Side-chain changes in a nanobody designed against a Dysgonomonas glycoside hydrolase

The site on this target, a glycoside hydrolase family 19 protein from Dysgonomonas, posed a problem of mixed chemistry. Its helices and loops presented tyrosine and aliphatic side chains among amides and charged groups, so a binder had to cover nonpolar surface while leaving polar groups with water or a partner. Every structure and effect reported here was computed, not measured.

Target sequence: MQISNEQLKRIYPYSIQANRDKYLPFINQYAQAYKVNTYEAICAFLAQIGHESGQLKYVEELATGKAYEGRRALGNTFKGDGVRYKGRGLIQITGRANYTLLSKDLGIDFVANPQLLIEPQNAVLSAFWYWNKHNLNKYATLKEEDFKTITRKINGGLNGYSDRVNIWNKAKEVLK

Starting nanobody: EVQLVESGGGLVQAGGSLRLSCVASGIDLSIALMAWYRQPPGNERDWVATIIFEDTNYADSVKGRFTVSRDNAKNTLYLQMNSLEPEDTATYYCWDIVTKIWGQGTLVTVSS

Predicted structure:
Amino acid sequence: MQISNEQLKRIYPYSIQANRDKYLPFINQYAQAYKVNTYEAICAFLAQIGHESGQLKYVEELATGKAYEGRRALGNTFKGDGVRYKGRGLIQITGRANYTLLSKDLGIDFVANPQLLIEPQNAVLSAFWYWNKHNLNKYATLKEEDFKTITRKINGGLNGYSDRVNIWNKAKEVLK
Amino acid sequence: EVQLVESGGGLVQAGGSLRLSCVASGIDLSIALMAWYRQPPGNERDWVATIIFEDTNYADSVKGRFTVSRDNAKNTLYLQMNSLEPEDTATYYCWDIVTKIWGQGTLVTVSS
């Protein structure tokens, strides 16, 4: 499945064209490569990254990251890790542990160079990597309970759930 | 099923060259995300190179000496290794990033 710029605008009405132009080619390429290319999978994926990125507005968390300092669940055990490994990419990869796994799986040293994750190709690639790493295609069934499961696996809870569902419904209508 | 088979390893003198092959079945290499890794004796697997569509990335230790390429008609991934050093001695693996399938590996020994 290939998404057009006009389709993406209808799914993300708050996105600006410069951002759609920047990310859409990589979304189409990696959706094919990561097999996030069925109607069910791509609709759920676009809903989740749309919420996490503010409809492609943010690929780096606005806060400094100090709130993540010393967070063991994130692997932030070295001084400065909260700032260094704040959320980046379309799905907001956060923490030294995730940056390390991402770096090992892709062979790109994001641990040493965390700012590489905001480059357009990598911002998209890391979102598909996360989706694949957590087997989220398994829950892309069009059932709302499964969409909640995806949300919990990305967010750790149901924060912003109504926004995710709103984008999900737009994606389902536009891509049918 | 995805299957990856490496070949082309062997013994080579320092300064020499080798070309490794990774023949794939069950995947289309033209859209695959692929990597080369190596495991030196007694050590962990280290990343060597990644090819993601037309984009290639290399570990600093091999940059300028190693080149990854593919032949889509033969569904084969290549690693050209030039100016080999004893520190390049390792078992070399190709790896499919998406399916997480490894090849069996091919041994490269670089003697001084």

Residues are numbered sequentially along each chain, not by an antibody scheme. In the starting model, the binder's CDR1 set Ile31 against target Gln32 and Leu33 against target Tyr34. In CDR2, Ile52 and Phe53 met target Tyr30, while Thr50 and Asp55 hydrogen-bonded to the target's Leu106 backbone and Gln121, respectively. CDR3 placed Trp95 on target Asp105 and Val98 on target Tyr34, and framework residues Tyr37 and Trp47 added contacts. Each step was compared with the current lead, initially this design.

The first change, I97W in CDR3, was strongly disfavored by the calculation. Binder Ile97 had only grazed target Tyr34, Asp105 and Leu106, and the tryptophan variant could not be placed reliably. Such light contact may not have meant that there was room for an indole ring.

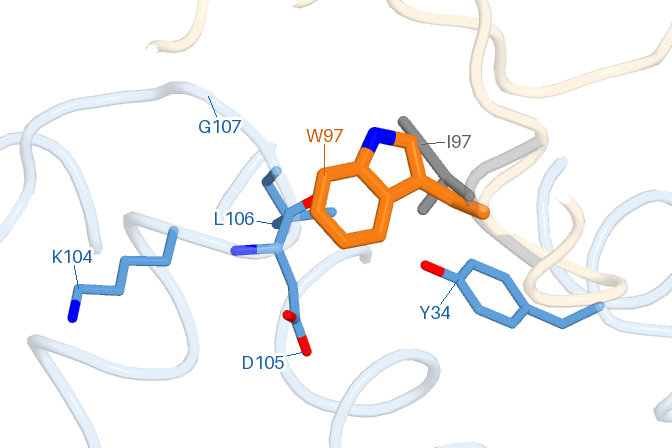
I97W overlaid on the earlier pose near target Tyr34, Asp105 and Leu106, with the old side chain gray, the new one orange and target residues blue. Only one of the repeated predictions is pictured each time, with dashes for its possible hydrogen bonds; the text goes by what most predictions agree on, which may be fewer bonds.

N57R in CDR2 was favored, and this variant became the current lead. Binder Asn57 had scarcely reached target Ile108, whereas arginine packed against it. Arginine carries its charge at the end of a run of methylene groups, which plausibly suited this nonpolar neighbor.

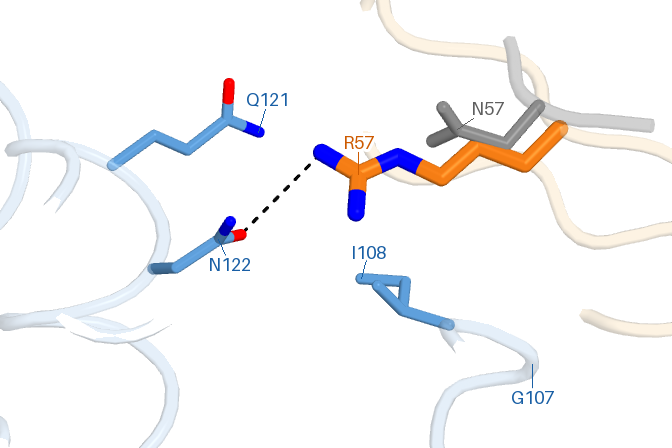
N57R with target Gly107, Ile108, Gln121 and Asn122.

The calculation was indifferent to D55N, which was not kept. The new amide packed and hydrogen-bonded with target Gln121, which the aspartate only brushed in the current lead. Elsewhere, the backbone of binder Val98 lost its hydrogen bond to target Asn132, perhaps offsetting the local gain.

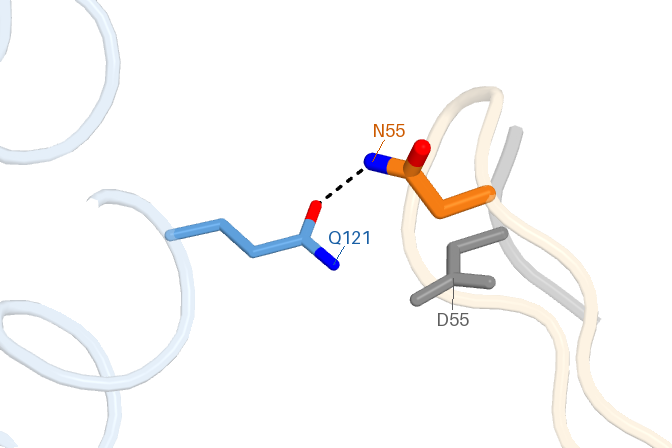
D55N beside target Gln121.

I97L was disfavored. In the current lead, binder Ile97 rested against target Leu106, and leucine did the same, so the contacts did not explain the result. The two isomers branch at different carbons, which may have affected the shape of the loop.

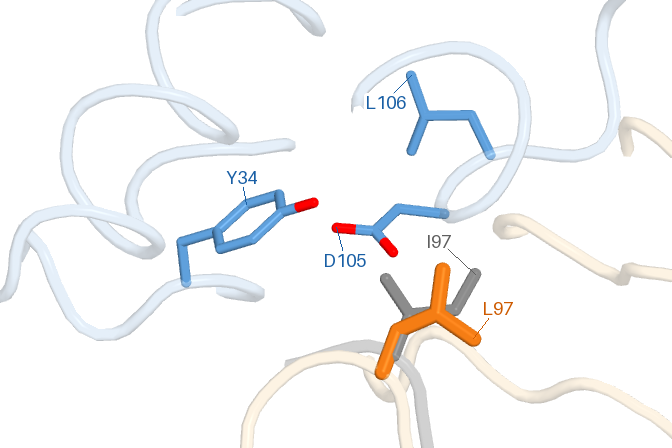
I97L with target Tyr34, Asp105 and Leu106.

At the same position, the calculation strongly disfavored I97F. Where isoleucine had met target Leu106, phenylalanine left the binder without a dependable placement. Together with the tryptophan and leucine results, this suggested a preference for isoleucine's shape and a particular intolerance of aromatic bulk.

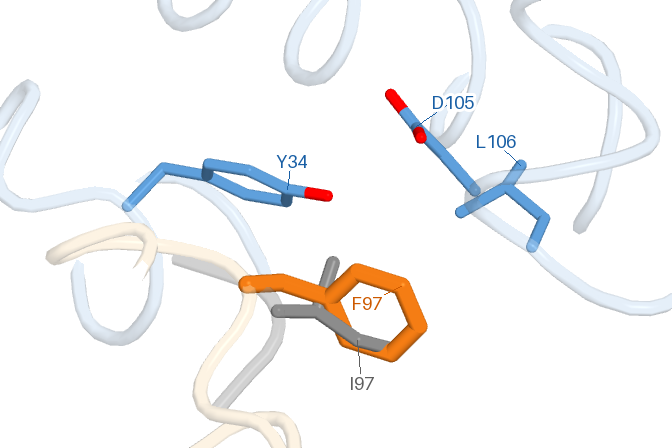
I97F with target Tyr34, Asp105 and Leu106.

The combination of F53L, R57K and I97N was also strongly disfavored. Binder Phe53 had covered target Gln29, Tyr30 and Ala33, while Arg57 and Ile97 had met target Ile108 and Leu106. The variant gave no trustworthy complex. Loss of nonpolar surface was a possible cause, but no single change could be blamed.

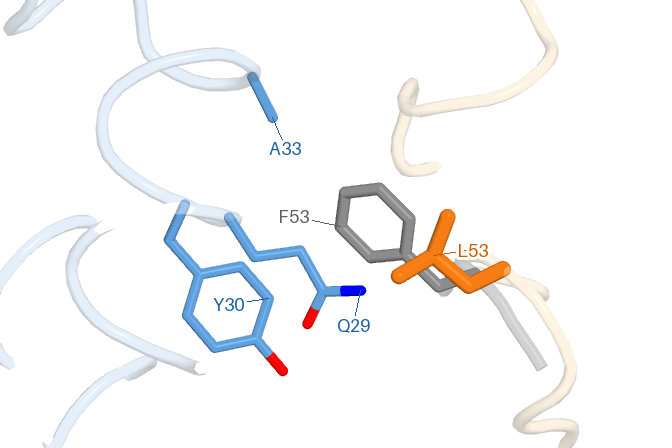
F53L overlaid on the earlier pose, with target Gln29, Tyr30 and Ala33.

Made together, L33I, I97V and V98I were disfavored. Binder Leu33 and Val98 had both lain against target Tyr34, and binder Ile97 against target Leu106. Although all three stayed aliphatic, the binding mode became uncertain, and their separate effects could not be resolved.

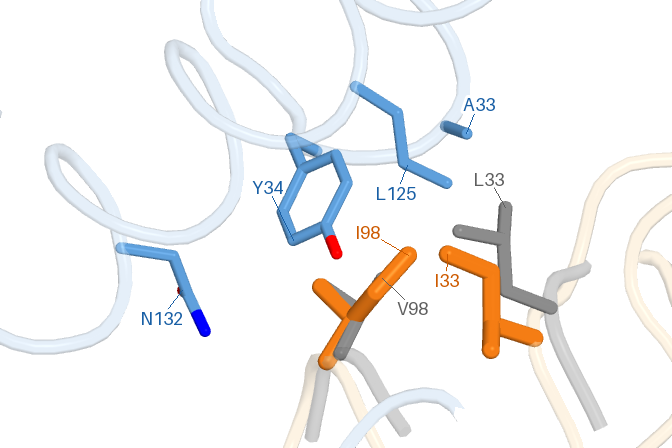
V98I and L33I with target Ala33, Tyr34, Leu125 and Asn132.

W95Y in CDR3 was neither favored nor disfavored, and tryptophan was retained. The indole had lain against target Asp105, which the smaller tyrosine ring only skimmed. That packing therefore seemed to contribute little.

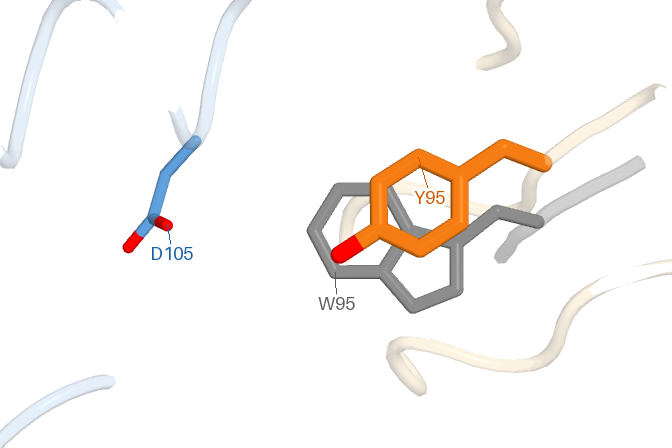
W95Y beside target Asp105.

A set of CDR2 changes, T50W, I52L and D55E, was heavily disfavored. Binder Thr50 had hydrogen-bonded to the backbone of target Leu106, Ile52 had contacted target Tyr30, and Asp55 had lightly touched target Gln121. No reliable arrangement emerged afterward. Exchanging a small hydroxyl-bearing residue for tryptophan could have removed a bond and caused crowding, although that change was not tested alone.

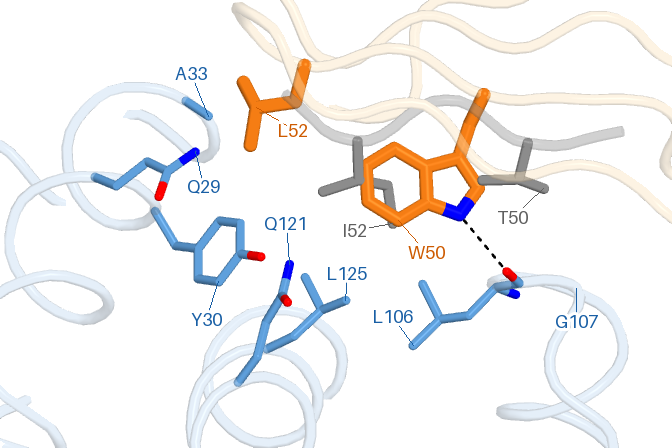
I52L and T50W with target residues including Tyr30, Leu106, Gly107 and Leu125.

The calculation favored T99D, which joined N57R in the current lead. Binder Thr99 in CDR3 had made no consistent contact, but aspartate formed a salt bridge with target Lys35. Pairing these opposite charges apparently outweighed the loss of packing between binder Trp95 and target Asp105, in keeping with the neutral W95Y result.

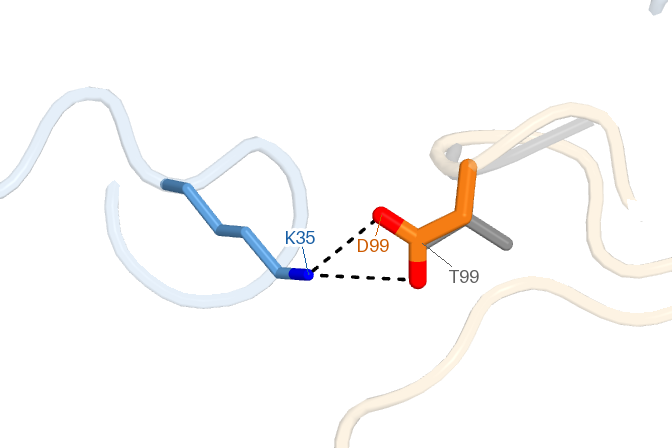
T99D beside target Lys35.

F53Y, R57M and V98I were strongly disfavored as a group. The replaced residues had engaged, respectively, the target helix around Tyr30, target Ile108 and target Tyr34. The variant added a hydroxyl, removed a positive charge and enlarged an aliphatic side chain, but its placement was too uncertain to show which mattered.

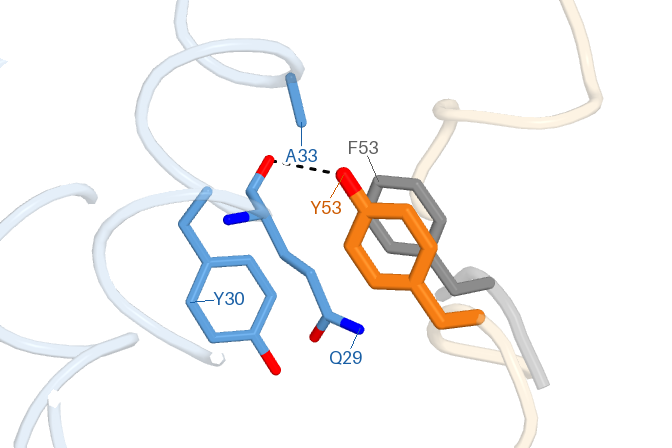
F53Y with target Gln29, Tyr30 and Ala33.

The next step combined I31K, L33F and K100Q and was disfavored by a wide margin. Binder Phe33 reached target Tyr30, Ala33 and Leu125 as well as Tyr34, and Gln100 hydrogen-bonded to target Lys133, where Lys100 had only grazed target Asn132. However, binder Lys31 gave up isoleucine's packing on target Gln32 for a faint touch on target Ala33, and binder Phe53 lost contact with that alanine. The new contacts may have come at the expense of better-fitting ones.

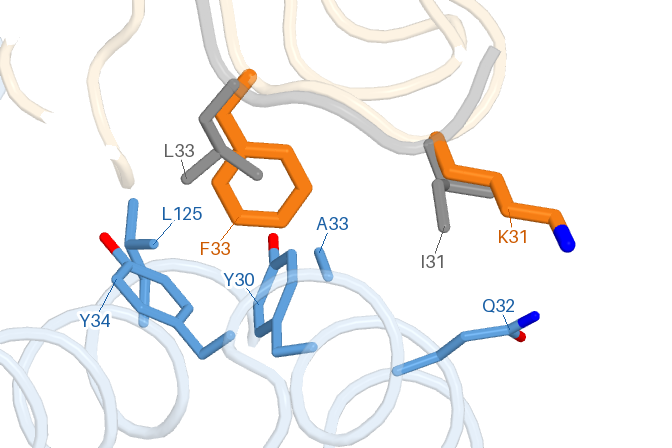
L33F and I31K with target Tyr30, Gln32, Ala33, Tyr34 and Leu125.

Together, I27Q, L33I and R57N were strongly favored, and all were carried forward. Binder Ile33 packed against target Ala33 in addition to Tyr34, and Gln27 in CDR1 lightly touched target Lys35, where Ile27 had had no stable partner. The restored Asn57 only brushed target Gly107 and Ile108, giving up arginine's packing, while binder Thr50 gained packing on target Leu106. A closer nonpolar fit may have driven the gain, but the changes were not separated, and L33I had earlier belonged to a disfavored set.

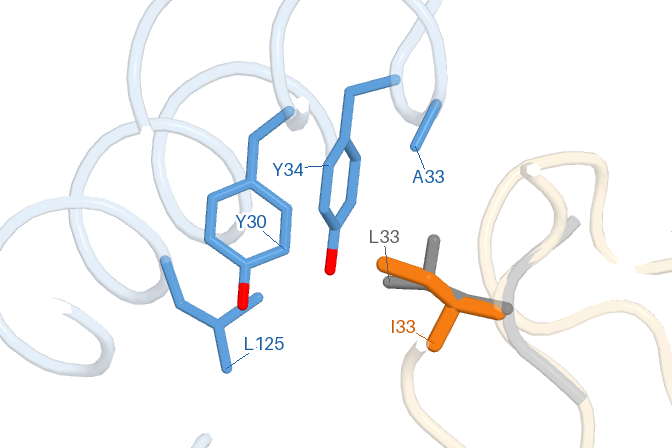
L33I with target Tyr30, Ala33, Tyr34 and Leu125.

V98Q was strongly disfavored by the calculation. Binder Val98 had rested on target Tyr34 while its backbone hydrogen-bonded to target Asn132, and the glutamine variant had no well-defined position on the target. A flexible polar side chain was probably a poor substitute for a compact nonpolar one against that ring.

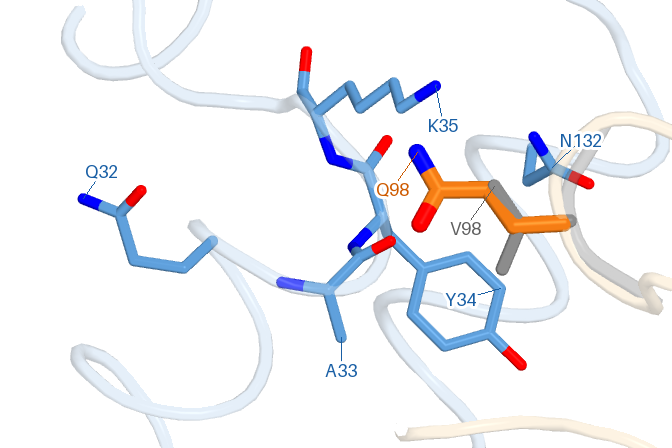
V98Q overlaid on the earlier pose, with target residues including Tyr34, Lys35 and Asn132.

The calculation heavily disfavored I33Y, D55T and K100L in combination. In the current lead, binder Ile33 lay against target Ala33 and Tyr34, while Asp55 and Lys100 hydrogen-bonded to target Gln121 and Asn132. The variant could not be modelled on the target with confidence. Crowding by tyrosine and loss of polar contacts were both possible causes.

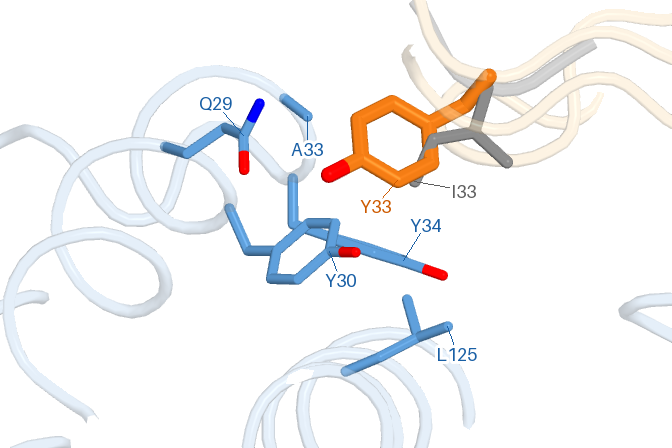
I33Y overlaid on the earlier pose, with target residues including Tyr30, Ala33 and Tyr34.

F53R was disfavored. Arginine kept contact with target Gln29 and added a hydrogen bond to it, but lost phenylalanine's packing on target Tyr30 and Ala33. The polar bond apparently did not make up for an aromatic ring spread across this helix.

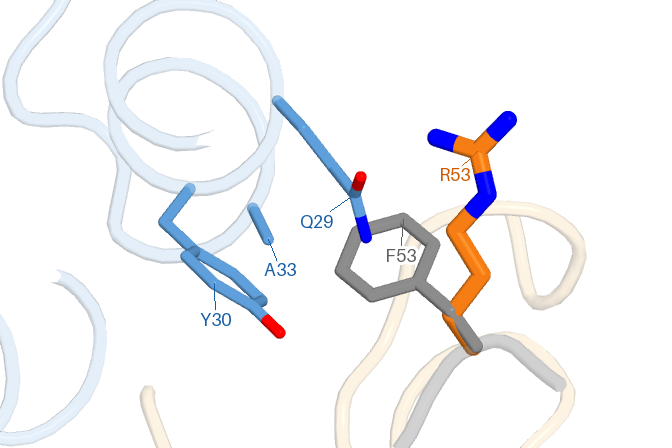
F53R with target Gln29, Tyr30 and Ala33.

Introduced jointly, I33M, T50M and K100H were strongly disfavored. The replaced residues had supplied packing on target Ala33 and Tyr34 and hydrogen bonds to target Leu106 and Asn132, and no dependable complex was predicted without them. Methionine lacks the hydroxyl of binder Thr50, but that change's share of the loss remained unknown.

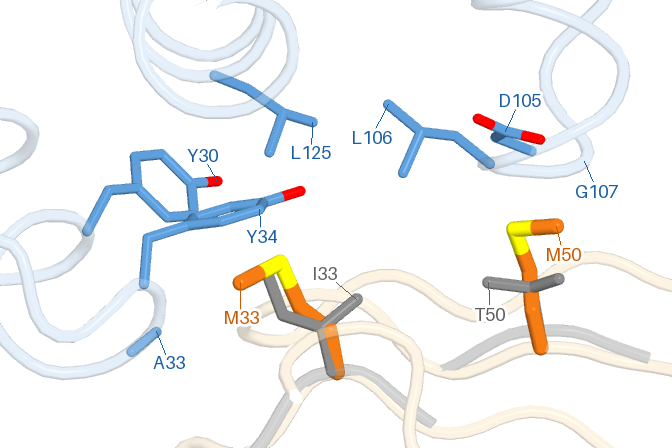
I33M and T50M overlaid on the earlier pose, with target residues including Ala33, Tyr34 and Leu106.

The best design carried I27Q, L33I and T99D, with binder position 57 returned to asparagine. It was strongly favored over the starting nanobody, and its interface was predicted with confidence.

Final nanobody: EVQLVESGGGLVQAGGSLRLSCVASGQDLSIAIMAWYRQPPGNERDWVATIIFEDTNYADSVKGRFTVSRDNAKNTLYLQMNSLEPEDTATYYCWDIVDKIWGQGTLVTVSS

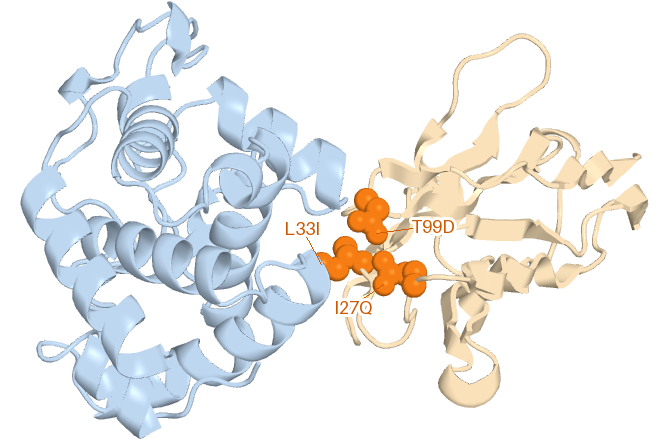
The final complex, with the target pale blue, the binder pale orange and side chains that differ from the start as orange spheres.

Overall, the predictions favored nonpolar coverage of the target helix from Gln29 to Tyr34, using branched aliphatic residues at binder positions 31, 33 and 98 and phenylalanine at 53. At target Leu106 and Gly107, the favored design used binder Ile52, Trp47 and the small, hydrogen-bonding Thr50. Polar partners completed the interface: an acidic residue at binder position 99 for target Lys35, Asp55 for target Gln121 and Lys100 for target Asn132. On the binder, asparagine at 55 and tyrosine at 95 were tolerated, and arginine at 57 helped on its own but was not essential. Single changes argued against replacing binder Ile97 with leucine or an aromatic residue, and against long polar side chains at 53 or 98. Larger residues at binder positions 33 and 50 also appeared worth avoiding, although that evidence came only from combined changes.